Q: An aspartate sits beside a patch of proline, leucine and valine on this target, a CENP-V/GFA domain-containing protein from Sordariomycetes. How does a 63-residue minibinder meet that surface?

Target: MEVRCQCGTVRFTTPTPAPLAVYHCHCTECRKQSSSAYGTSAIFPAAGLFPLSAELAAALGVWTRPTDRGGEMDCYFCKSCGGRVVHRIREPDGTERDVVSVKGGLVEGLRWEGAAHIFTRSAVVEIPEGVERWEAEPGDDSMPGRKGLEELKGDGATTG

Starting binder: NSEADKKEKERAVRFFRLVLRTYERGRITAEEVLAVLELYSAQHPKQKKLAERLMKKVRKALQ

Here is the predicted structure of the unmutated complex.
């Protein structure tokens, strides 16, 4: 999928042809960073985008903030138009997450109907009936790949 | 150290599971699963043996 900031200076192709998940996040931080009722994040693998190319690294600014879980969030924005583009979490132990949050409004051809609403306890607009929703973070049952995890059971955790 | 190594292995398993679930939801193809997981594995060389075992299980699951 093609991603472009508002001015077109920041552009890249997503590592997968579809996101791993799409979230409408109603938390206060997402309202502030989007200047909207909620923010939409399309989740992609970090592999294939990070480490950033020299061109992307030059075009993006970063603002780093603490997370509620004791980690940090690197918030990448276009230096030219100021638009927020991608966020990546660094865990408290210093490891960077294997997924990134691309701002959904910048993803060309994003399918919106499969999105889950998260942090709905902070919602300021009505959420349609019949959509997946979580009062806070999505549970393990909502994470892509949970059903398939049974086939991988016992490899990393038991051998390590 | 062994605690960091254990956590890295657990994260790799979680990532492989995440990509498989995306396939099960019909959002990506089996070919795309393999491409993403191969790219991930290349970026985590300390876990080469684990990645090889996980890829074998993933290929079986995609059949």
């Amino acid at each position: 999928m093609e991603v472009r900031c508002q001015c077109g200076t920041v552009r890249f192709t997503t590592p997968t042809p579809a996101p791993l998940a799409v979230y409408h996040c109603h938390c206060t931080e997402c309202r502030k960073q989007s200047s909207s009722a909620y923010g939409t994040s399309a989740i992609f693998p970090a592999a294939g985008l990070f480490p950033l190319s020299a061109e992307l690294a030059a075009a993006l600014g970063v603002w780093t903030r603490p997370t509620d879980r004791g980690g940090e969030m690197d918030c990448y924005f276009c230096k030219s138009c100021g638009g927020r583009v991608v966020h990546r979490i660094r865990e408290p132990d210093g490891t960077e997450r294997d997924v990134v949050s691309v701002k959904g409004g910048l993803v060309e051809g994003l399918r919106w109907e499969g999105a889950a609403h998260i942090f709905t306890r902070s919602a300021v607009v009505e959420i349609p009936e019949g959509v997946e929703r979580w009062e806070a973070e999505p549970g393990d049952d909502s994470m892509p790949g949970r059903k398939g995890l049974e086939e991988l059971k016992g490899d990393g955790a038991t051998t390590g | 150290n062994s605690e960091a190594d254990k956590k890295e292995k657990e994260r790799a398993v979680r990532f492989f599971r995440l990509v498989l679930r995306t396939y099960e939801r019909g959002r990506i193809t089996a070919e795309e699963v393999l491409a993403v997981l191969e790219l991930y594995s290349a970026q985590h060389p300390k876990q080469k043996k684990l990645a090889e075992r996980l890829m074998k299980k993933v290929r079986k699951a995609l059949q």

A: That aspartate is the target's Asp98, which forms a salt bridge with the binder's Arg11 and a hydrogen bond with its Tyr40. The binder's first helix lays Phe15 against target Pro45, Asp98 and Val99, and Leu18 and Thr22 against target Leu20. Its second helix covers target Pro17, Pro45 and Ala47. All structures and binding effects here are computed predictions, not laboratory measurements.

Q: Does changing the binder's Arg21 to Ile weaken or strengthen binding?

A: It weakens predicted binding. This first-helix position trades target Pro144 for Met143 and Leu149. Elsewhere, binder Gln43 loses its hydrogen bond to the target's Phe50 backbone, and binder Leu39 leaves target Gly48. Those losses may outweigh the new hydrophobic contacts.

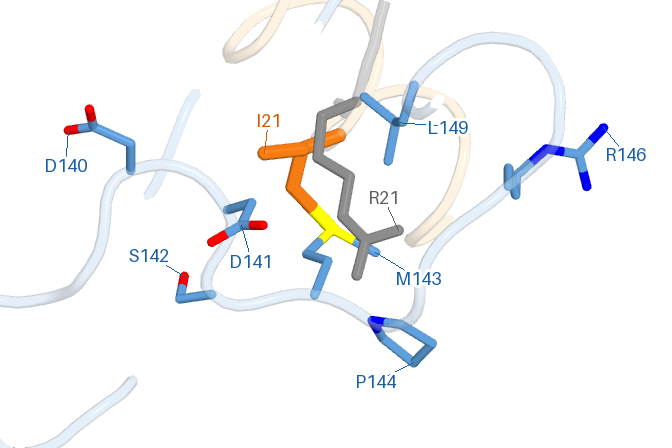
Arg21 to Ile, with the old side chain gray, the new one orange, and target residues including Met143, Pro144 and Leu149 blue. Here and below, any dashes link polar atoms that lie close in one sampled model; the text follows the consensus of the predictions, so the two can differ.

Q: Is the Arg11 to Thr mutant going to bind worse?

A: Yes, worse, by prediction. Arginine reaches from the first helix to the target's Asp98 and Glu96 backbone. Short, neutral threonine probably cannot replace those links, and the mutant has no reliable placement on the target.

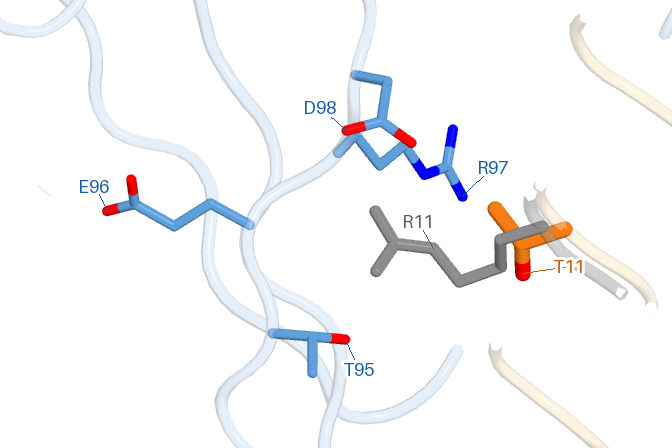
Arg11 to Thr, near target Thr95, Glu96 and Asp98.

Q: Tighter or looser binding after Arg25 to Leu with His44 to Phe?

A: Looser, as modelled. Arg25 in the first helix only grazes target Asp141, Ser142 and Pro144, while His44 in a loop grazes target Asp98. Hydrophobic replacements may suit these largely polar surroundings poorly, but the mutant's position is uncertain and neither substitution can be singled out.

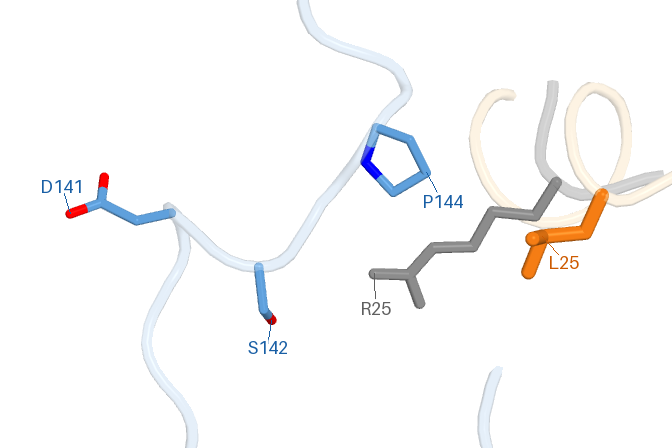
Arg25 to Leu, beside target Asp141, Ser142 and Pro144.

Q: With Leu39 to Lys and Gln43 to Lys, would the binder lose grip?

A: Yes, its grip is expected to loosen. Both original second-helix residues rest on target Ala47, and Gln43 bonds to the target's Phe50 backbone. No dependable arrangement emerges for the mutant, perhaps because it brings charges onto an uncharged patch.

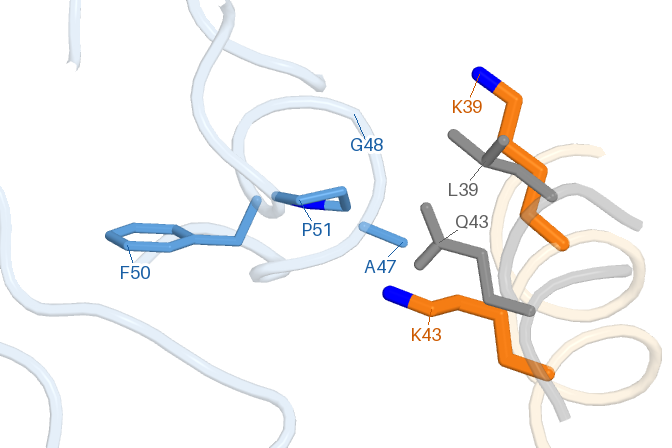
Leu39 to Lys and Gln43 to Lys, with target Ala47, Gly48 and Phe50.

Q: Does Tyr40 to Met strengthen or weaken the complex?

A: It weakens the predicted complex, leaving its geometry unclear. Tyrosine on the second helix both leans on target Asp98 and hydrogen-bonds to it. Methionine's side chain cannot donate that bond, a plausible reason for the loss.

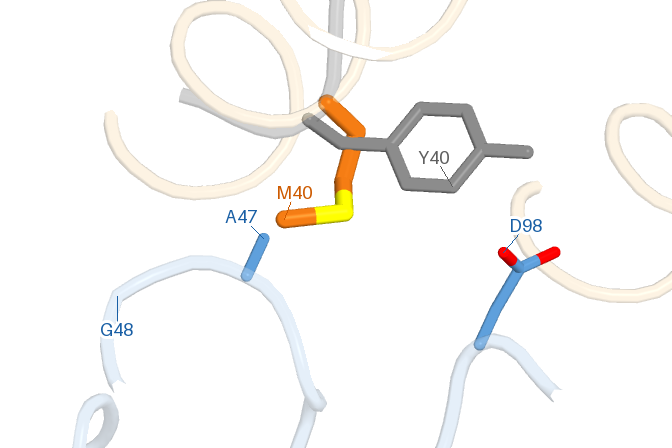
Tyr40 to Met, overlaid on the earlier design's pose, near target Ala47, Gly48 and Asp98.

Q: I only have budget for mutants that improve binding. Does Lys9 to Leu with Glu32 to Asn qualify?

A: It qualifies; predicted binding goes up. Leu9 on the first helix reaches target Thr159, where lysine has no steady partner. Asn32 on the second stays against target Pro17. Binder Arg11 also moves from target Glu96 and Asp98 to a salt bridge with Asp93 and contact with Thr95. Either substitution could be responsible, and both enter the best design so far.

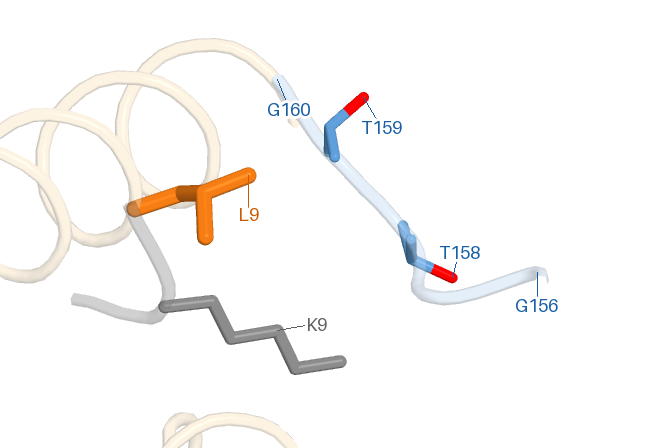
Lys9 to Leu, near target Thr158, Thr159 and Gly160.

Q: On that background, does Tyr40 to Gln weaken or strengthen binding?

A: It strengthens computed binding and is kept. In this background tyrosine merely rests against target Asp98, whereas glutamine also hydrogen-bonds to it. The flexible amide probably aims a donor at the carboxylate more easily, although binder Arg11 loses touch with target Thr95.

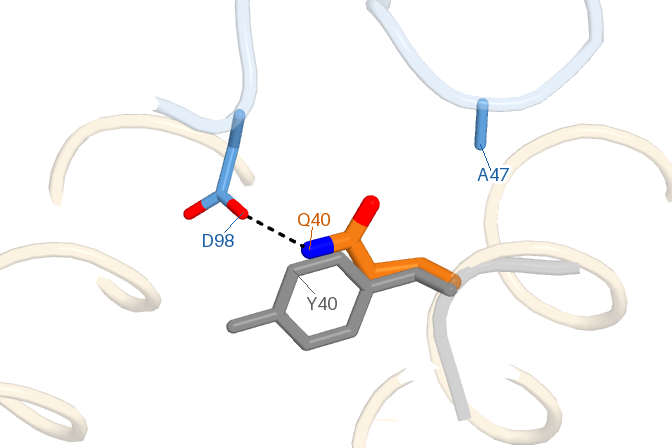
Tyr40 to Gln, with target Ala47 and Asp98.

Q: Will the Ala12 to Leu mutant bind worse?

A: Yes, far worse in the prediction. Alanine on the first helix just brushes target Asp98, and leucine finds no steady partner. The binder shifts, losing Gln43's bond to target Phe50 and Arg11's contact with target Glu91. There may be room here only for something small.

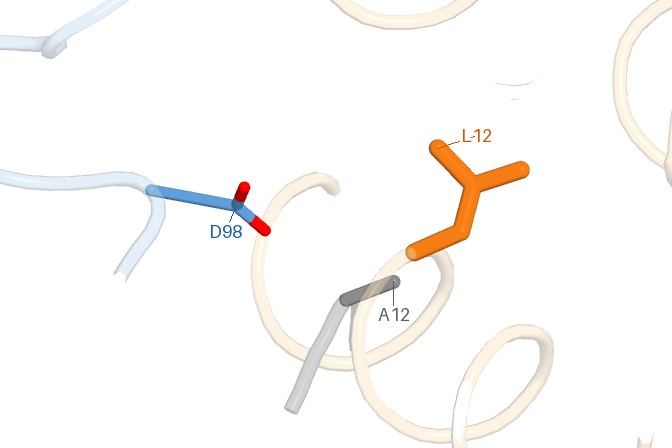
Ala12 to Leu, beside target Asp98.

Q: Tighter or looser after Arg27 to Leu?

A: Neither, really, as modelled. This loop arginine lies near the target's Arg111, another positive charge. Leucine removes that pairing and skims target Ala18, while binder Lys57 gains a bond to the target's Glu151 backbone. The repulsion seems to cost little, and Arg27 stays.

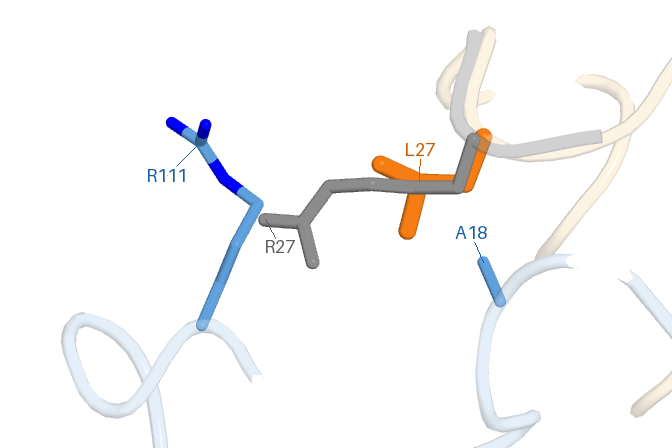
Arg27 to Leu, with target Ala18 and Arg111.

Q: Would a mutant with Ala12 to Ile and Gln40 to Phe lose grip?

A: Yes, its predicted grip loosens greatly. Phe40 still meets target Asp98 but cannot hydrogen-bond to it, and Ile12 makes no lasting contact. Binder Arg11 loses target Glu91 and Asp93, and binder Val19 loses target Leu20. Both bulk at 12 and the missing donor at 40 could contribute.

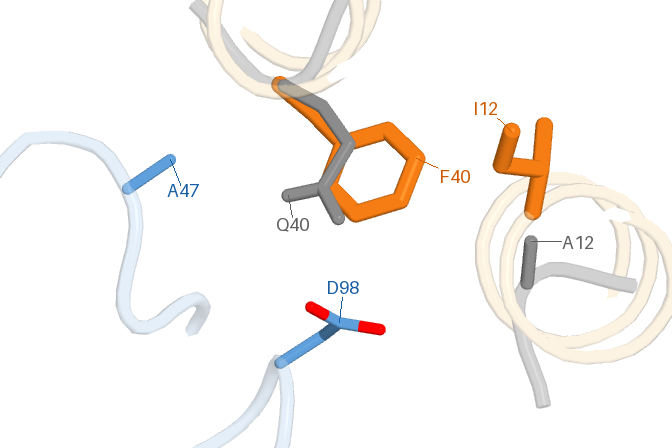
Ala12 to Ile and Gln40 to Phe, near target Ala47 and Asp98.

Q: Does Gln40 to Arg with His44 to Lys strengthen or weaken the complex?

A: It strengthens the modelled complex, and both join the best design so far. Arg40 replaces the hydrogen bond to target Asp98 with a salt bridge. Lys44 sits at the fringe of target Glu96 and Asp98, and binder Arg11 regains target Thr95. Positive charge plausibly suits this acidic stretch, though the credit cannot be divided.

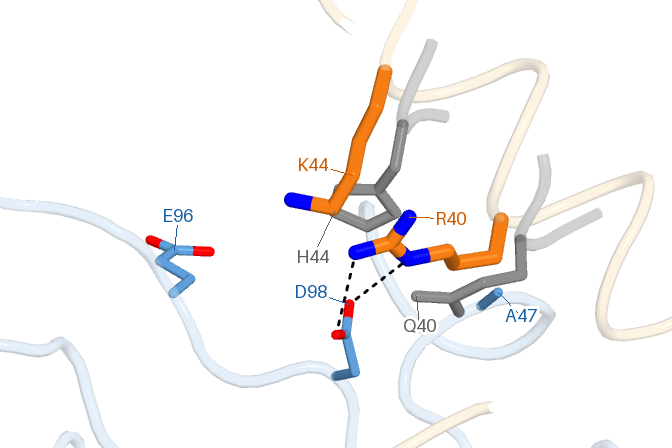
Gln40 to Arg and His44 to Lys, with target Ala47, Glu96 and Asp98.

Q: Does Arg17 to Met with Asn32 to Lys earn a place in my budget?

A: It doesn't; predicted binding falls sharply. Position 17 on the first helix exchanges target Gly148 for Pro144 and Leu149. Lys32 keeps target Pro17 and adds a bond to the Pro15 backbone. Binder Arg11 loses its hydrogen bond and packing with target Thr95, but the contacts hardly explain so large a drop.

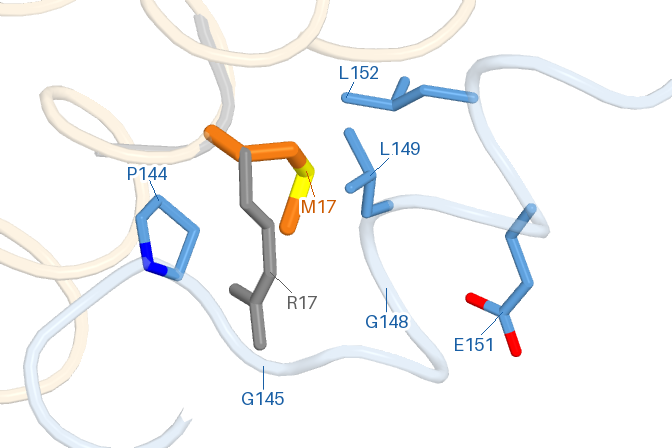
Arg17 to Met, near target Pro144, Gly148 and Leu149.

Q: Does Arg17 to Ser with Arg40 to Met weaken or strengthen binding?

A: It greatly weakens computed binding. Ser17 meets target Met143 instead of Gly148, and Met40 gives up the salt bridge to target Asp98. The binder shifts, bringing its Arg14 near the similarly charged target Arg69. Binder Lys44 picks up a bridge to Asp98, apparently without making up for the combined changes.

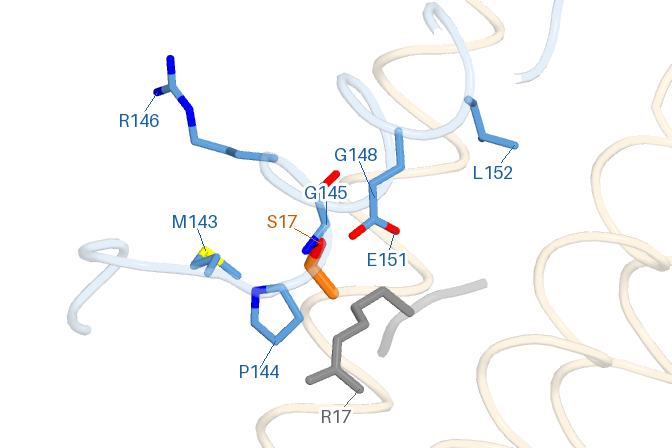
Arg17 to Ser, near target Met143, Pro144 and Gly148.

Q: Is a mutant with Arg17 to Met and Arg21 to Ser going to bind worse?

A: Yes, it is predicted to. The original arginines touch target Gly148 and, faintly, Leu20 and Ala21. Both replacements settle on target Pro144 as the binder moves, and its Arg11 loses target Thr95. Every mutant lacking Arg17 fares worse, which suggests it matters, but each carries another substitution.

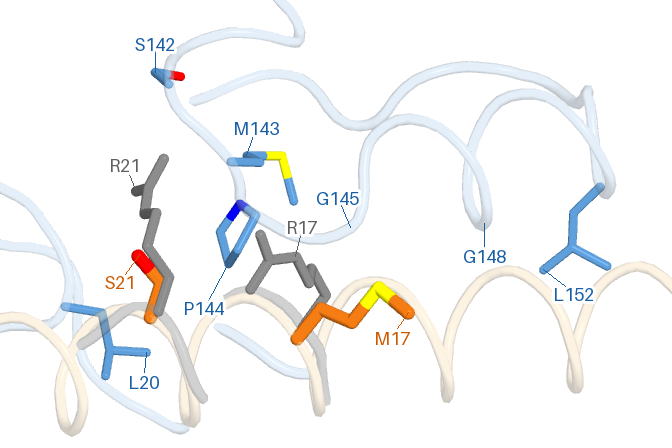
Arg17 to Met and Arg21 to Ser, with target Leu20, Pro144 and Gly148.

Q: Tighter or looser after Thr22 to Asn?

A: Much looser, by prediction, with no trustworthy placement. Threonine on the first helix lies against target Leu20. Its methyl group probably suits that hydrocarbon neighbour better than asparagine's polar amide does.

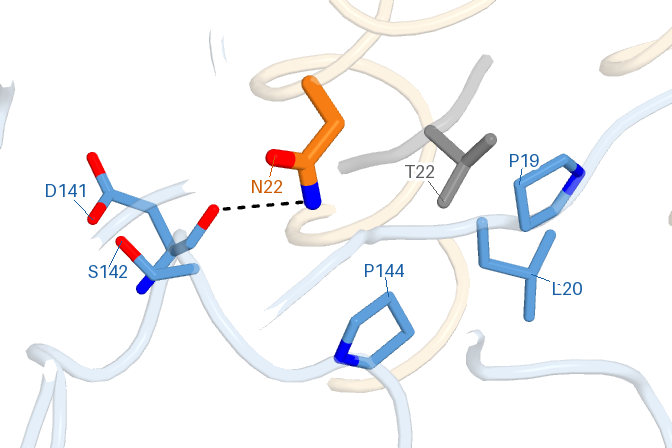
Thr22 to Asn, near target Pro19, Leu20 and Pro144.

Q: Would Leu9 to Lys with Asn32 to Gln cost the binder its grip?

A: No, its expected grip stays about the same. Leu9 has no steady target contact in the best design so far, and lysine only skims target Leu152. Gln32 meets target Pro17 as asparagine does. Leucine therefore looks dispensable, although Leu9 and Asn32 are retained.

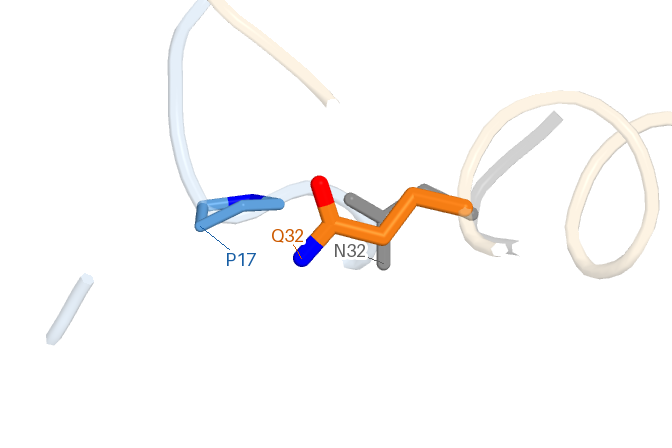
Asn32 to Gln, beside target Pro17.

Q: Does Phe15 to Arg strengthen or weaken the complex?

A: It severely weakens the predicted complex. The first-helix ring spans target Pro45, Asp98 and Val99, and with arginine the binder cannot be placed reliably. Even with an aspartate nearby, a positive charge seems a poor substitute for that broad nonpolar surface.

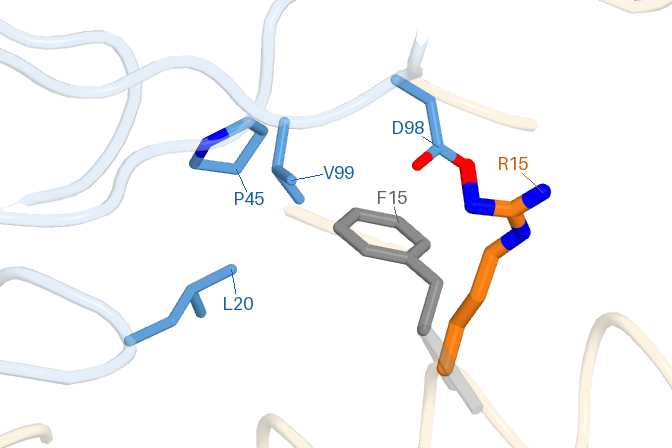
Phe15 to Arg, with target Leu20, Pro45, Asp98 and Val99.

Q: Does Val36 to Glu qualify for my budget?

A: It doesn't; modelled binding drops steeply. Valine on the second helix sits against target Pro45. Glutamate touches both Pro45 and Thr16, but the binder shifts and its Gln43 loses the bond to target Phe50. Partly burying a carboxylate is the likely penalty.

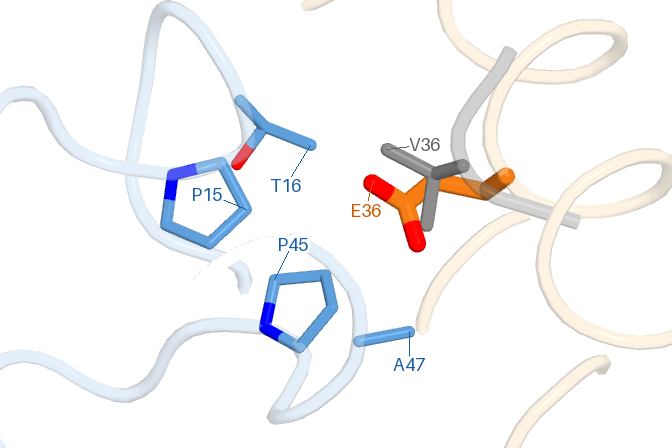
Val36 to Glu, near target Thr16, Pro45 and Ala47.

Q: Which design comes out best overall?

A: The one combining Lys9 to Leu, Glu32 to Asn, Tyr40 to Arg and His44 to Lys. It is predicted to bind far better than the start, and its interface is modelled with confidence.

Final binder: NSEADKKELERAVRFFRLVLRTYERGRITAENVLAVLELRSAQKPKQKKLAERLMKKVRKALQ

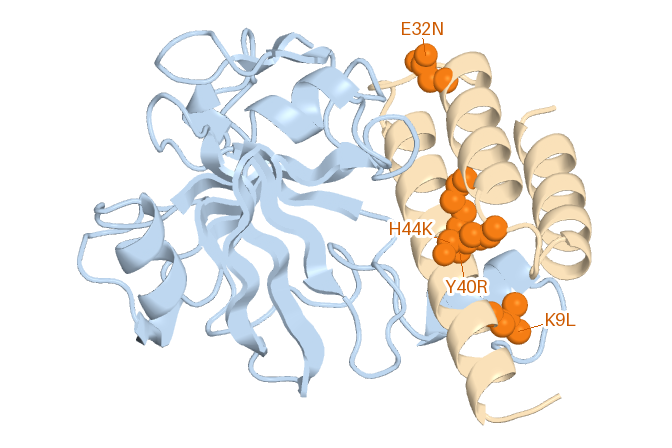
The whole final complex, with the target pale blue, the binder pale orange, and side chains that differ from the start as orange spheres.

Q: So what does this target want from a binder?

A: The predictions favor a nonpolar centre with well-placed polar partners around it. In the centre, the binder's aromatic Phe15 and compact Val36 cover target Pro45, its Leu18, Val19 and Thr22 gather on target Leu20, and its Leu39 meets target Ala47.

Around that centre, they favor a donor at binder position 40 for target Asp98: glutamine or, better, arginine accompanied by Lys44. They also favor keeping the long, positive Arg11 for the target's loop around Asp93 and Thr95, Gln43's amide for the target's Phe50 backbone and, less certainly, Arg17. Binder positions 9 and 27 look tolerant, and either neutral amide appears acceptable at 32.

They argue against bulk at binder position 12, charge at 15 or 36, paired lysines at 39 and 43, asparagine at 22, and a nonpolar side chain at 40. New contacts around the target's Met143 and Pro144 bring no predicted gain in any mutant that makes them.